Scientist: The target is an alpha/beta hydrolase: MSATPTVLILPGWQNSGPEHWQSRWERLHGDRRVEQRDWLTPKRANWVAALEAEVGAAPGDVVLVAHSLGCVLTAHWAATSARAVRVRGALLVAPPQLDRAGMPPELADFRPIPQQRLPFPAVLVFSTDDPFSDAAWSHGQAEAWGAEPVNLGARGHINAESGLGDWPEARAIVAKWMKDLI

The starting minibinder is: QSRSDFDGVDFDALTPEDQRAVFRLTAMLELYERIQAKLAEAERRRENGEGDDDEDLPYTEEQLREAIEILERYYAPIMAAFRRRQHHHHQ

Predicted complex (target, then binder):
Amino acid sequence: MSATPTVLILPGWQNSGPEHWQSRWERLHGDRRVEQRDWLTPKRANWVAALEAEVGAAPGDVVLVAHSLGCVLTAHWAATSARAVRVRGALLVAPPQLDRAGMPPELADFRPIPQQRLPFPAVLVFSTDDPFSDAAWSHGQAEAWGAEPVNLGARGHINAESGLGDWPEARAIVAKWMKDLI
Amino acid sequence: QSRSDFDGVDFDALTPEDQRAVFRLTAMLELYERIQAKLAEAERRRENGEGDDDEDLPYTEEQLREAIEILERYYAPIMAAFRRRQHHHHQ
């Protein structure tokens, strides 16, 4: 059989704690977390380099599963990396609207958010009451990236406190990209 | 693989799924062009004896050629499937 794609987990600012749906997926499915050396003062170049290294080390294609700042990381990485060709799809959950007033200054290095289309299929999941984004902005960002927008309703920042559990509906999207297309 | 692959395509008449396919294919062409530019620059630097001081993420010539091959492998089947869906609508 062909190698199964590697699922890479891209947490946001301050990582994802043990009850976050990303951490549940790591335990349930063996998804691989991309580690960052500094989760508290993220540096864009370091975060891009860590993602690049993990994609380069993967034995085959990858699927990206990103939350919050991890979504913006995906866009920065895809804008410059020749290895973006290996991505079968990207699940982009709750990207932050980094230009809003009051955004934490620790996130400034990730501005501006790249507006180039992604060279792989993507789904952007957003909520109507995310403290880091307006729903209209999220829908517009999905359009800019060529991602399918999915409105989850009032689910806050779509994190451990959002009542998602193991989140099988989103996993089904990932599973579709994992299928052997050859 | 070129932008001429979309000659005659009425983007606004496509289904949302097909519009996203055009977005993906167009983005793959843009990536292809960037990789080719990086490869040409790497070849120029090697021929001139220059180091690799590029501010972008560095790639060897071999890595850039591999990326081109991967892009070509994925683009053609996706484009063919897109064209088959367009041809089917005219039956």

All structures and outcomes here are computed predictions, not measurements.

The binder replacement M28E would impair recognition of the target. True?

Colleague: True, predicted recognition is impaired. Binder M28, in helix 1, rests against target P119, while the mutant cannot be placed reliably. A charge probably suits that nonpolar ring poorly.

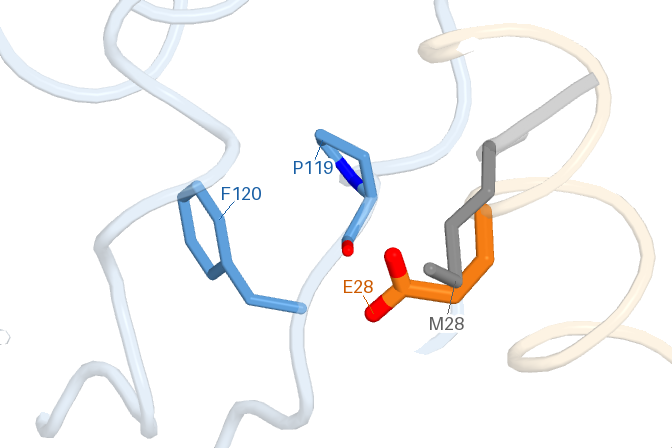
M28E overlaid on the earlier pose near target P119 and F120, with the old side chain gray, the new one orange and target residues blue. These views use one predicted model apiece and draw its polar contacts as dashes; some don't hold up in repeat predictions, and the text doesn't count them.

Scientist: Judge Y59V, in the binder's loop: does binding drop?

Colleague: Yes, predicted binding drops. The tyrosine hydrogen-bonds to target E52, S81 and the A82 backbone. With valine, no dependable binding position emerges, plausibly because it lacks both the reach and the hydroxyl.

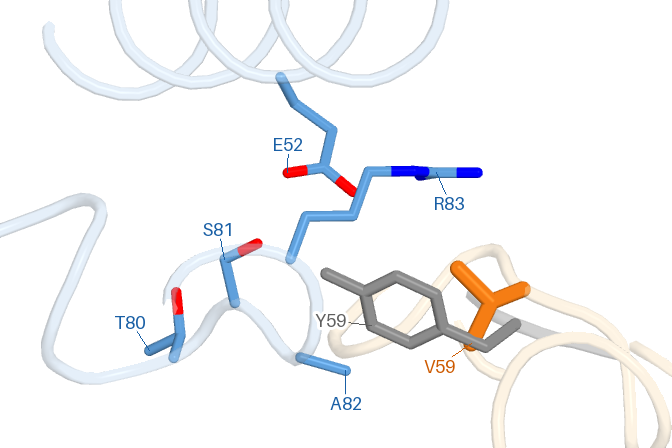
Y59V overlaid on the earlier pose, with target E52, S81 and A82.

Scientist: How does predicted affinity change with R24W?

Colleague: Predicted affinity falls. Binder R24, in helix 1, lies against target F120 and P121, but the mutant's placement is uncertain. A rigid indole may be too bulky here, despite the nonpolar surroundings.

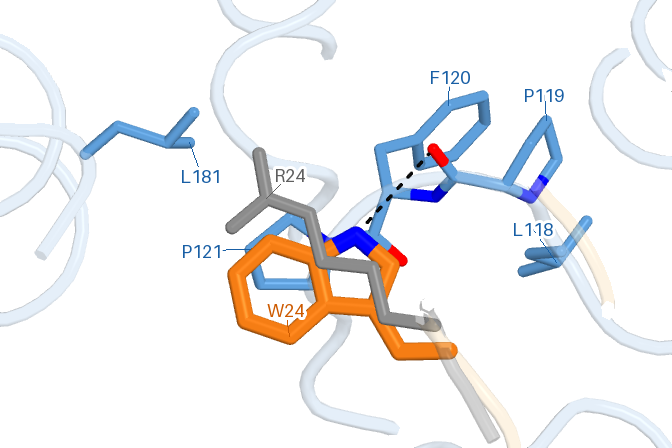
R24W beside target P119, F120 and P121.

Scientist: After Q63N, does the binder bind more or less avidly?

Colleague: Less avidly, the prediction suggests. Binder Q63, in helix 2, only grazes target R83, yet shortening it leaves no convincing complex. The contacts don't explain this.

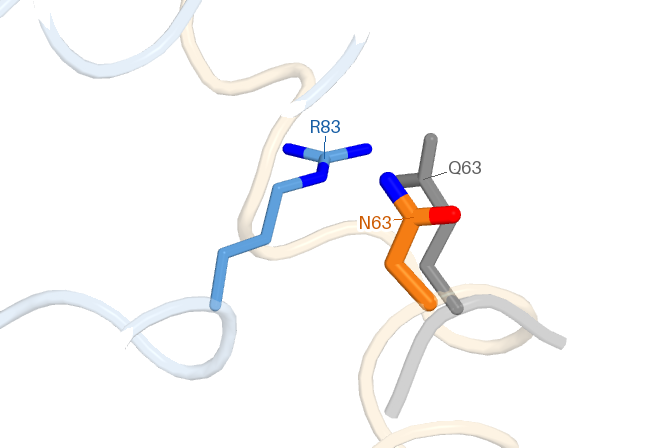
Q63N overlaid on the earlier pose, with target R83.

Scientist: Would I35F impair recognition?

Colleague: Yes, modelled recognition suffers. Binder I35, in helix 1, meets target A82, and the mutant finds no reliable fit. The larger ring may crowd that helix of the target. The starting design remains the current lead.

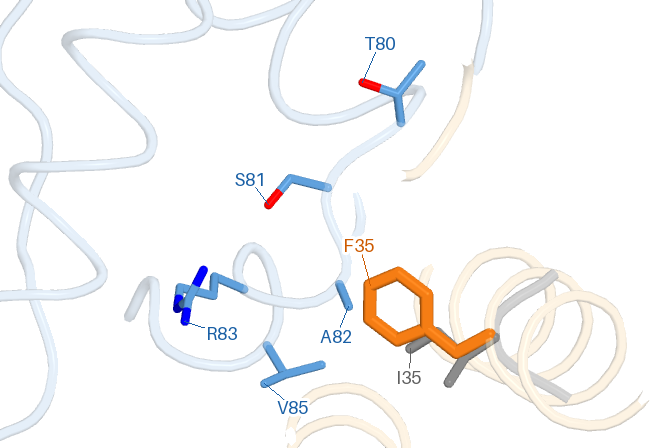
I35F overlaid on the earlier pose, with target S81, A82 and V85.

Scientist: Does binding drop with F23N?

Colleague: No, predicted binding climbs sharply. Binder F23, in helix 1, touches target R117 and G146; asparagine keeps only R117. Binder R34 also loses its hydrogen bond to the target A79 backbone. Lost contacts don't explain a gain, though a small polar residue may sit more comfortably beside this target loop. This mutant becomes the current lead.

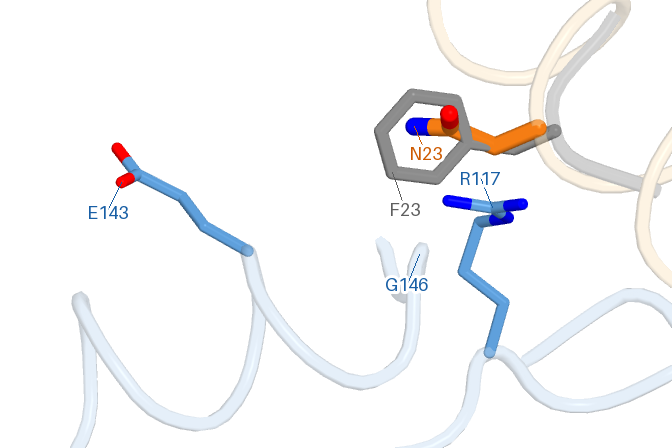
F23N beside target R117, E143 and G146.

Scientist: Describe the change in predicted affinity on adding R24T.

Colleague: Predicted affinity rises greatly. Threonine keeps arginine's contact with target F120 and gives up P121. Binder R20 now reaches target G146 and A147, and binder Y74 settles against target D61, while binder Y59 loses its packing with target E52 but keeps the hydrogen bond. A compact side chain may let the helix seat better, which also fits tryptophan's result. R24T joins the current lead.

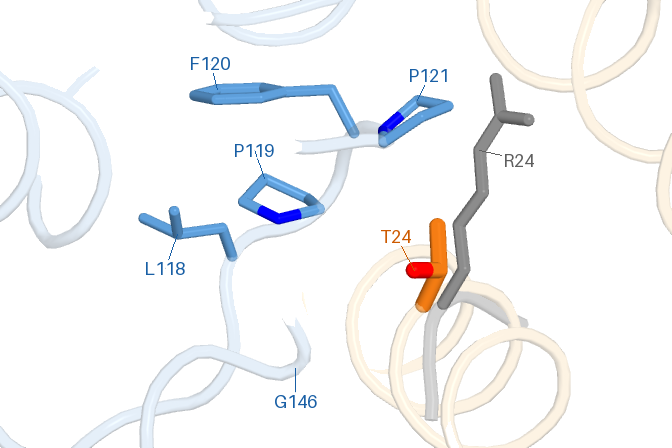
R24T beside target F120, P121 and G146.

Scientist: Is binding more or less avid after Y59R?

Colleague: Far less avid, as modelled. Tyrosine's hydrogen bonds to target E52, S81 and A82, and its packing against A82 and R83, give way to a hydrogen bond to the target T80 backbone. The binder shifts: its M28, L31 and R34 gain contacts with target V85, T80 and A79, respectively, but its R20 leaves target G146 through E148. Taken with valine, this suggests the ring and hydroxyl are hard to replace.

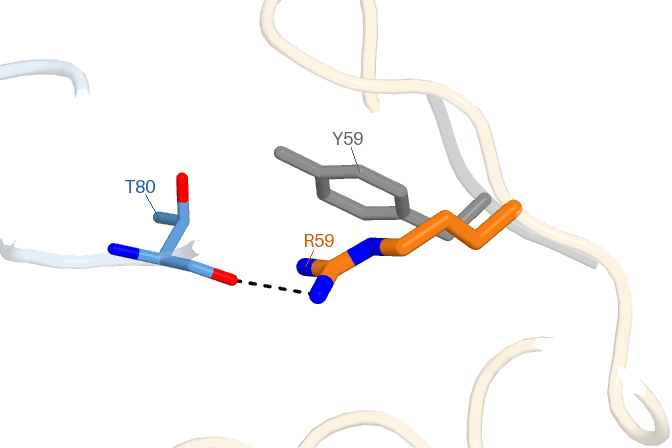
Y59R near target T80, with the old binder overlaid on the new pose.

Scientist: Y74R would impair recognition. True?

Colleague: Not true; predicted recognition improves. Binder Y74, in helix 2, touches target M1 and hydrogen-bonds to target D61 and R88. Arginine instead forms a salt bridge with D61, which apparently outweighs lying near the positive R88. The current lead now includes Y74R.

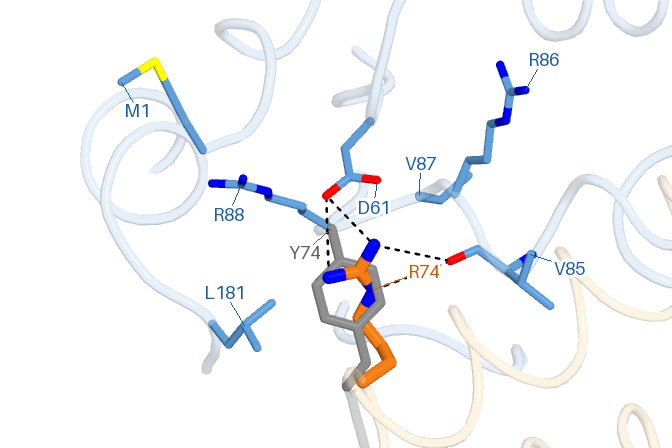
Y74R beside target M1, D61 and R88.

Scientist: Judge the R20K mutant: does binding drop?

Colleague: Yes, computed binding drops steeply. Binder R20, in helix 1, lies along target G146, A147 and E148. Lysine makes only a salt bridge with E148, and binder M28 loses target P119. Arginine's broad, flat end probably supplies a fit that charge alone cannot.

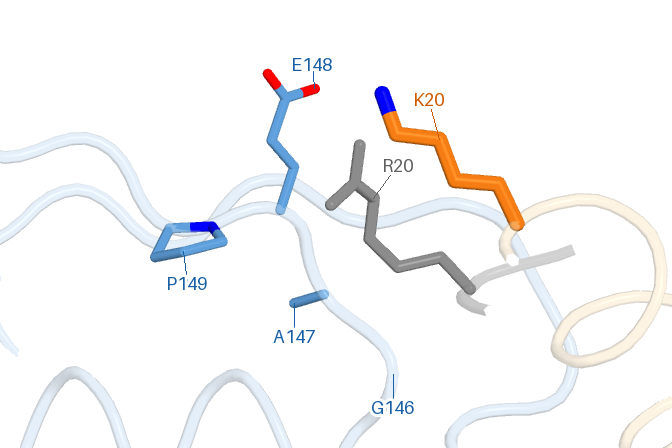
R20K beside target G146, A147 and E148.

Scientist: What does P77A do to predicted affinity?

Colleague: Predicted affinity holds about steady. Binder P77, in helix 2, brushes target L181, whereas alanine rests on target I182. Alanine generally suits helices better, but there is no clear benefit here, so proline stays.

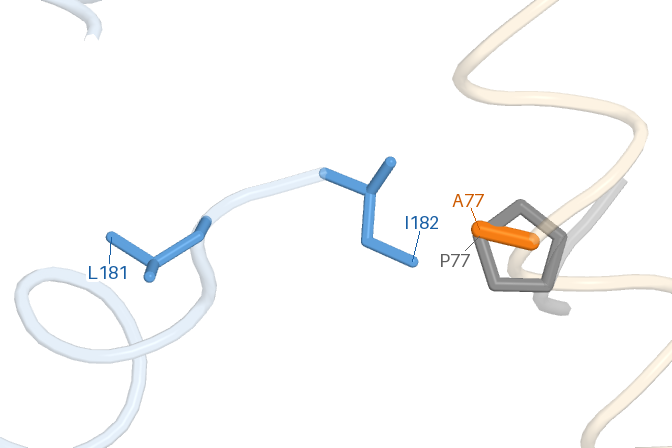
P77A beside target L181 and I182.

Scientist: After I78R, is the target held more or less avidly?

Colleague: Apparently neither; predicted binding looks unchanged. Binder I78, in helix 2, contacts target I182. Arginine keeps that and adds target P121, its long carbon stem perhaps standing in for isoleucine. The current lead keeps I78.

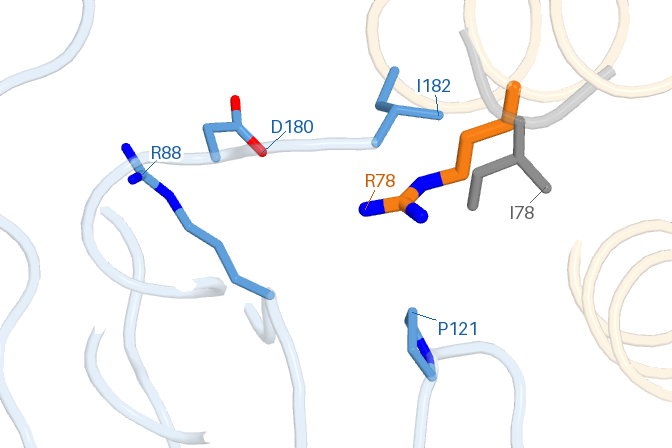
I78R beside target P121 and I182.

Scientist: Is it true that A27M would impair recognition?

Colleague: True, modelled recognition is badly impaired. Binder A27, in helix 1, nestles against target R117 and P119. Methionine keeps both and adds target F120, but binder T24 loses F120 and binder R20 loses target G146 and E148. The longer side chain probably props the helix away from the target.

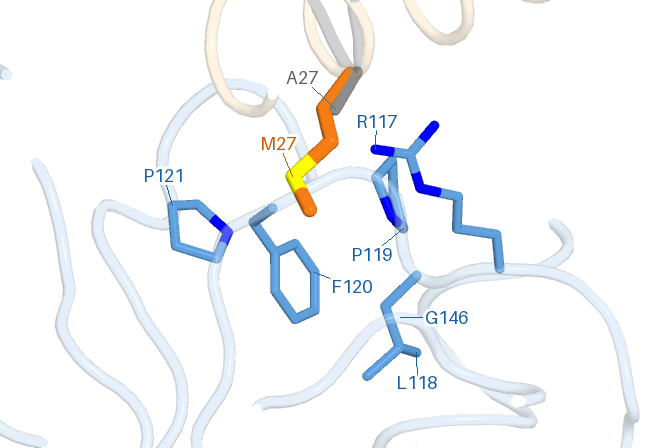
A27M near target R117, P119 and F120, with the old binder overlaid on the new pose.

Scientist: Consider R73V: does binding drop?

Colleague: No, predicted binding stays about level. Neither side chain at this position in binder helix 2 makes lasting contact with the target, which probably explains the indifference. The replacement is not carried forward.

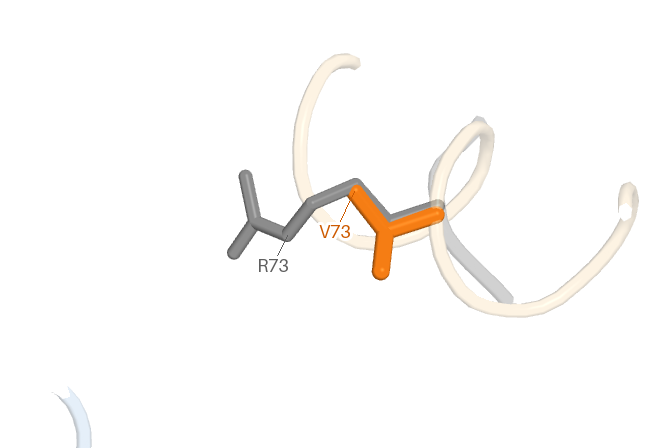
R73V, with no target residue near enough to be drawn.

Scientist: Describe the change in predicted affinity with R74E.

Colleague: Predicted affinity falls a long way. The salt bridge with target D61 disappears, leaving two negative charges close together. Arginine, tyrosine and glutamate thus rank in the order expected if D61 sets this position's preference: positive, then neutral hydrogen-bond donor, then negative.

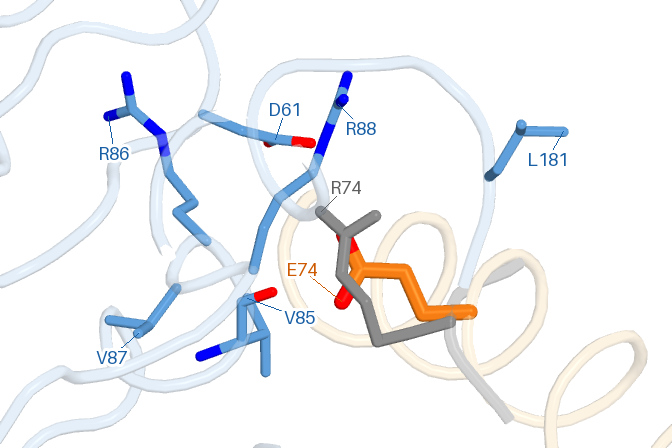
R74E beside target D61 and R88.

Scientist: After L31Y, does the binder bind more or less avidly?

Colleague: Much less avidly, by prediction. Binder L31, in helix 1, sits among target A84, V85 and P119. Tyrosine retains these and hydrogen-bonds to the target S81 and A82 backbone, yet binder R20, T26 and M28 lose target G146, R117 and P119, respectively. Its bulk may disturb the seating of the helix.

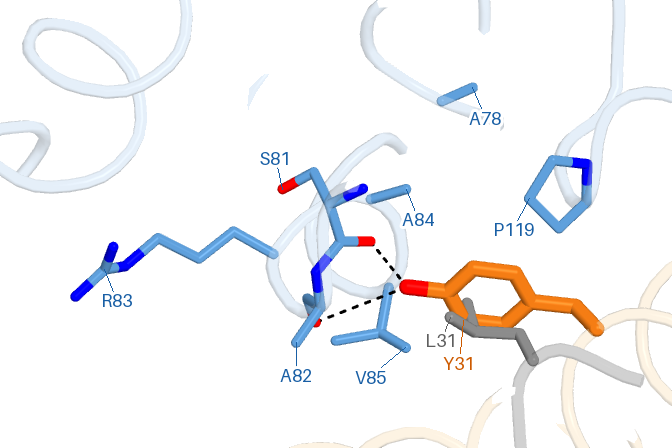
L31Y beside target S81, A82, A84, V85 and P119.

Scientist: Which design ranks best overall?

Colleague: The current lead, F23N+R24T+Y74R, is predicted to bind far better than the start, with a confidently modelled interface. Its sequence is: QSRSDFDGVDFDALTPEDQRAVNTLTAMLELYERIQAKLAEAERRRENGEGDDDEDLPYTEEQLREAIEILERRYAPIMAAFRRRQHHHHQ

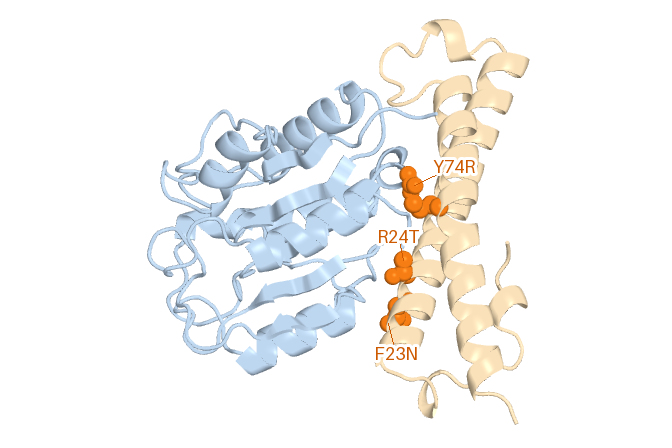
The final complex, with the target pale blue, the binder pale orange and the F23N+R24T+Y74R side chains as orange spheres.

Scientist: What does this target want from a binder?

Colleague: The predictions favor a closely seated helix 1, with small side chains at binder N23, T24 and A27 along the target loop from R117 to F120. They also favor binder R20 against target G146 through E148, and nonpolar, nonaromatic binder M28, L31 and I35 over target P119, A84, V85 and A82. Elsewhere they prefer binder Y59, hydrogen-bonding to target E52, S81 and A82, and positive binder R74 opposite target D61. Binder positions 73, 77 and 78 tolerate the replacements tried.

The predictions disfavor bulky rings at binder positions 23, 24, 31 and 35, a long side chain at 27, and negative charge at 28 or 74. Even the conservative R20K and Q63N lower predicted binding, and a new local contact seems a poor trade when it costs contacts along the rest of helix 1.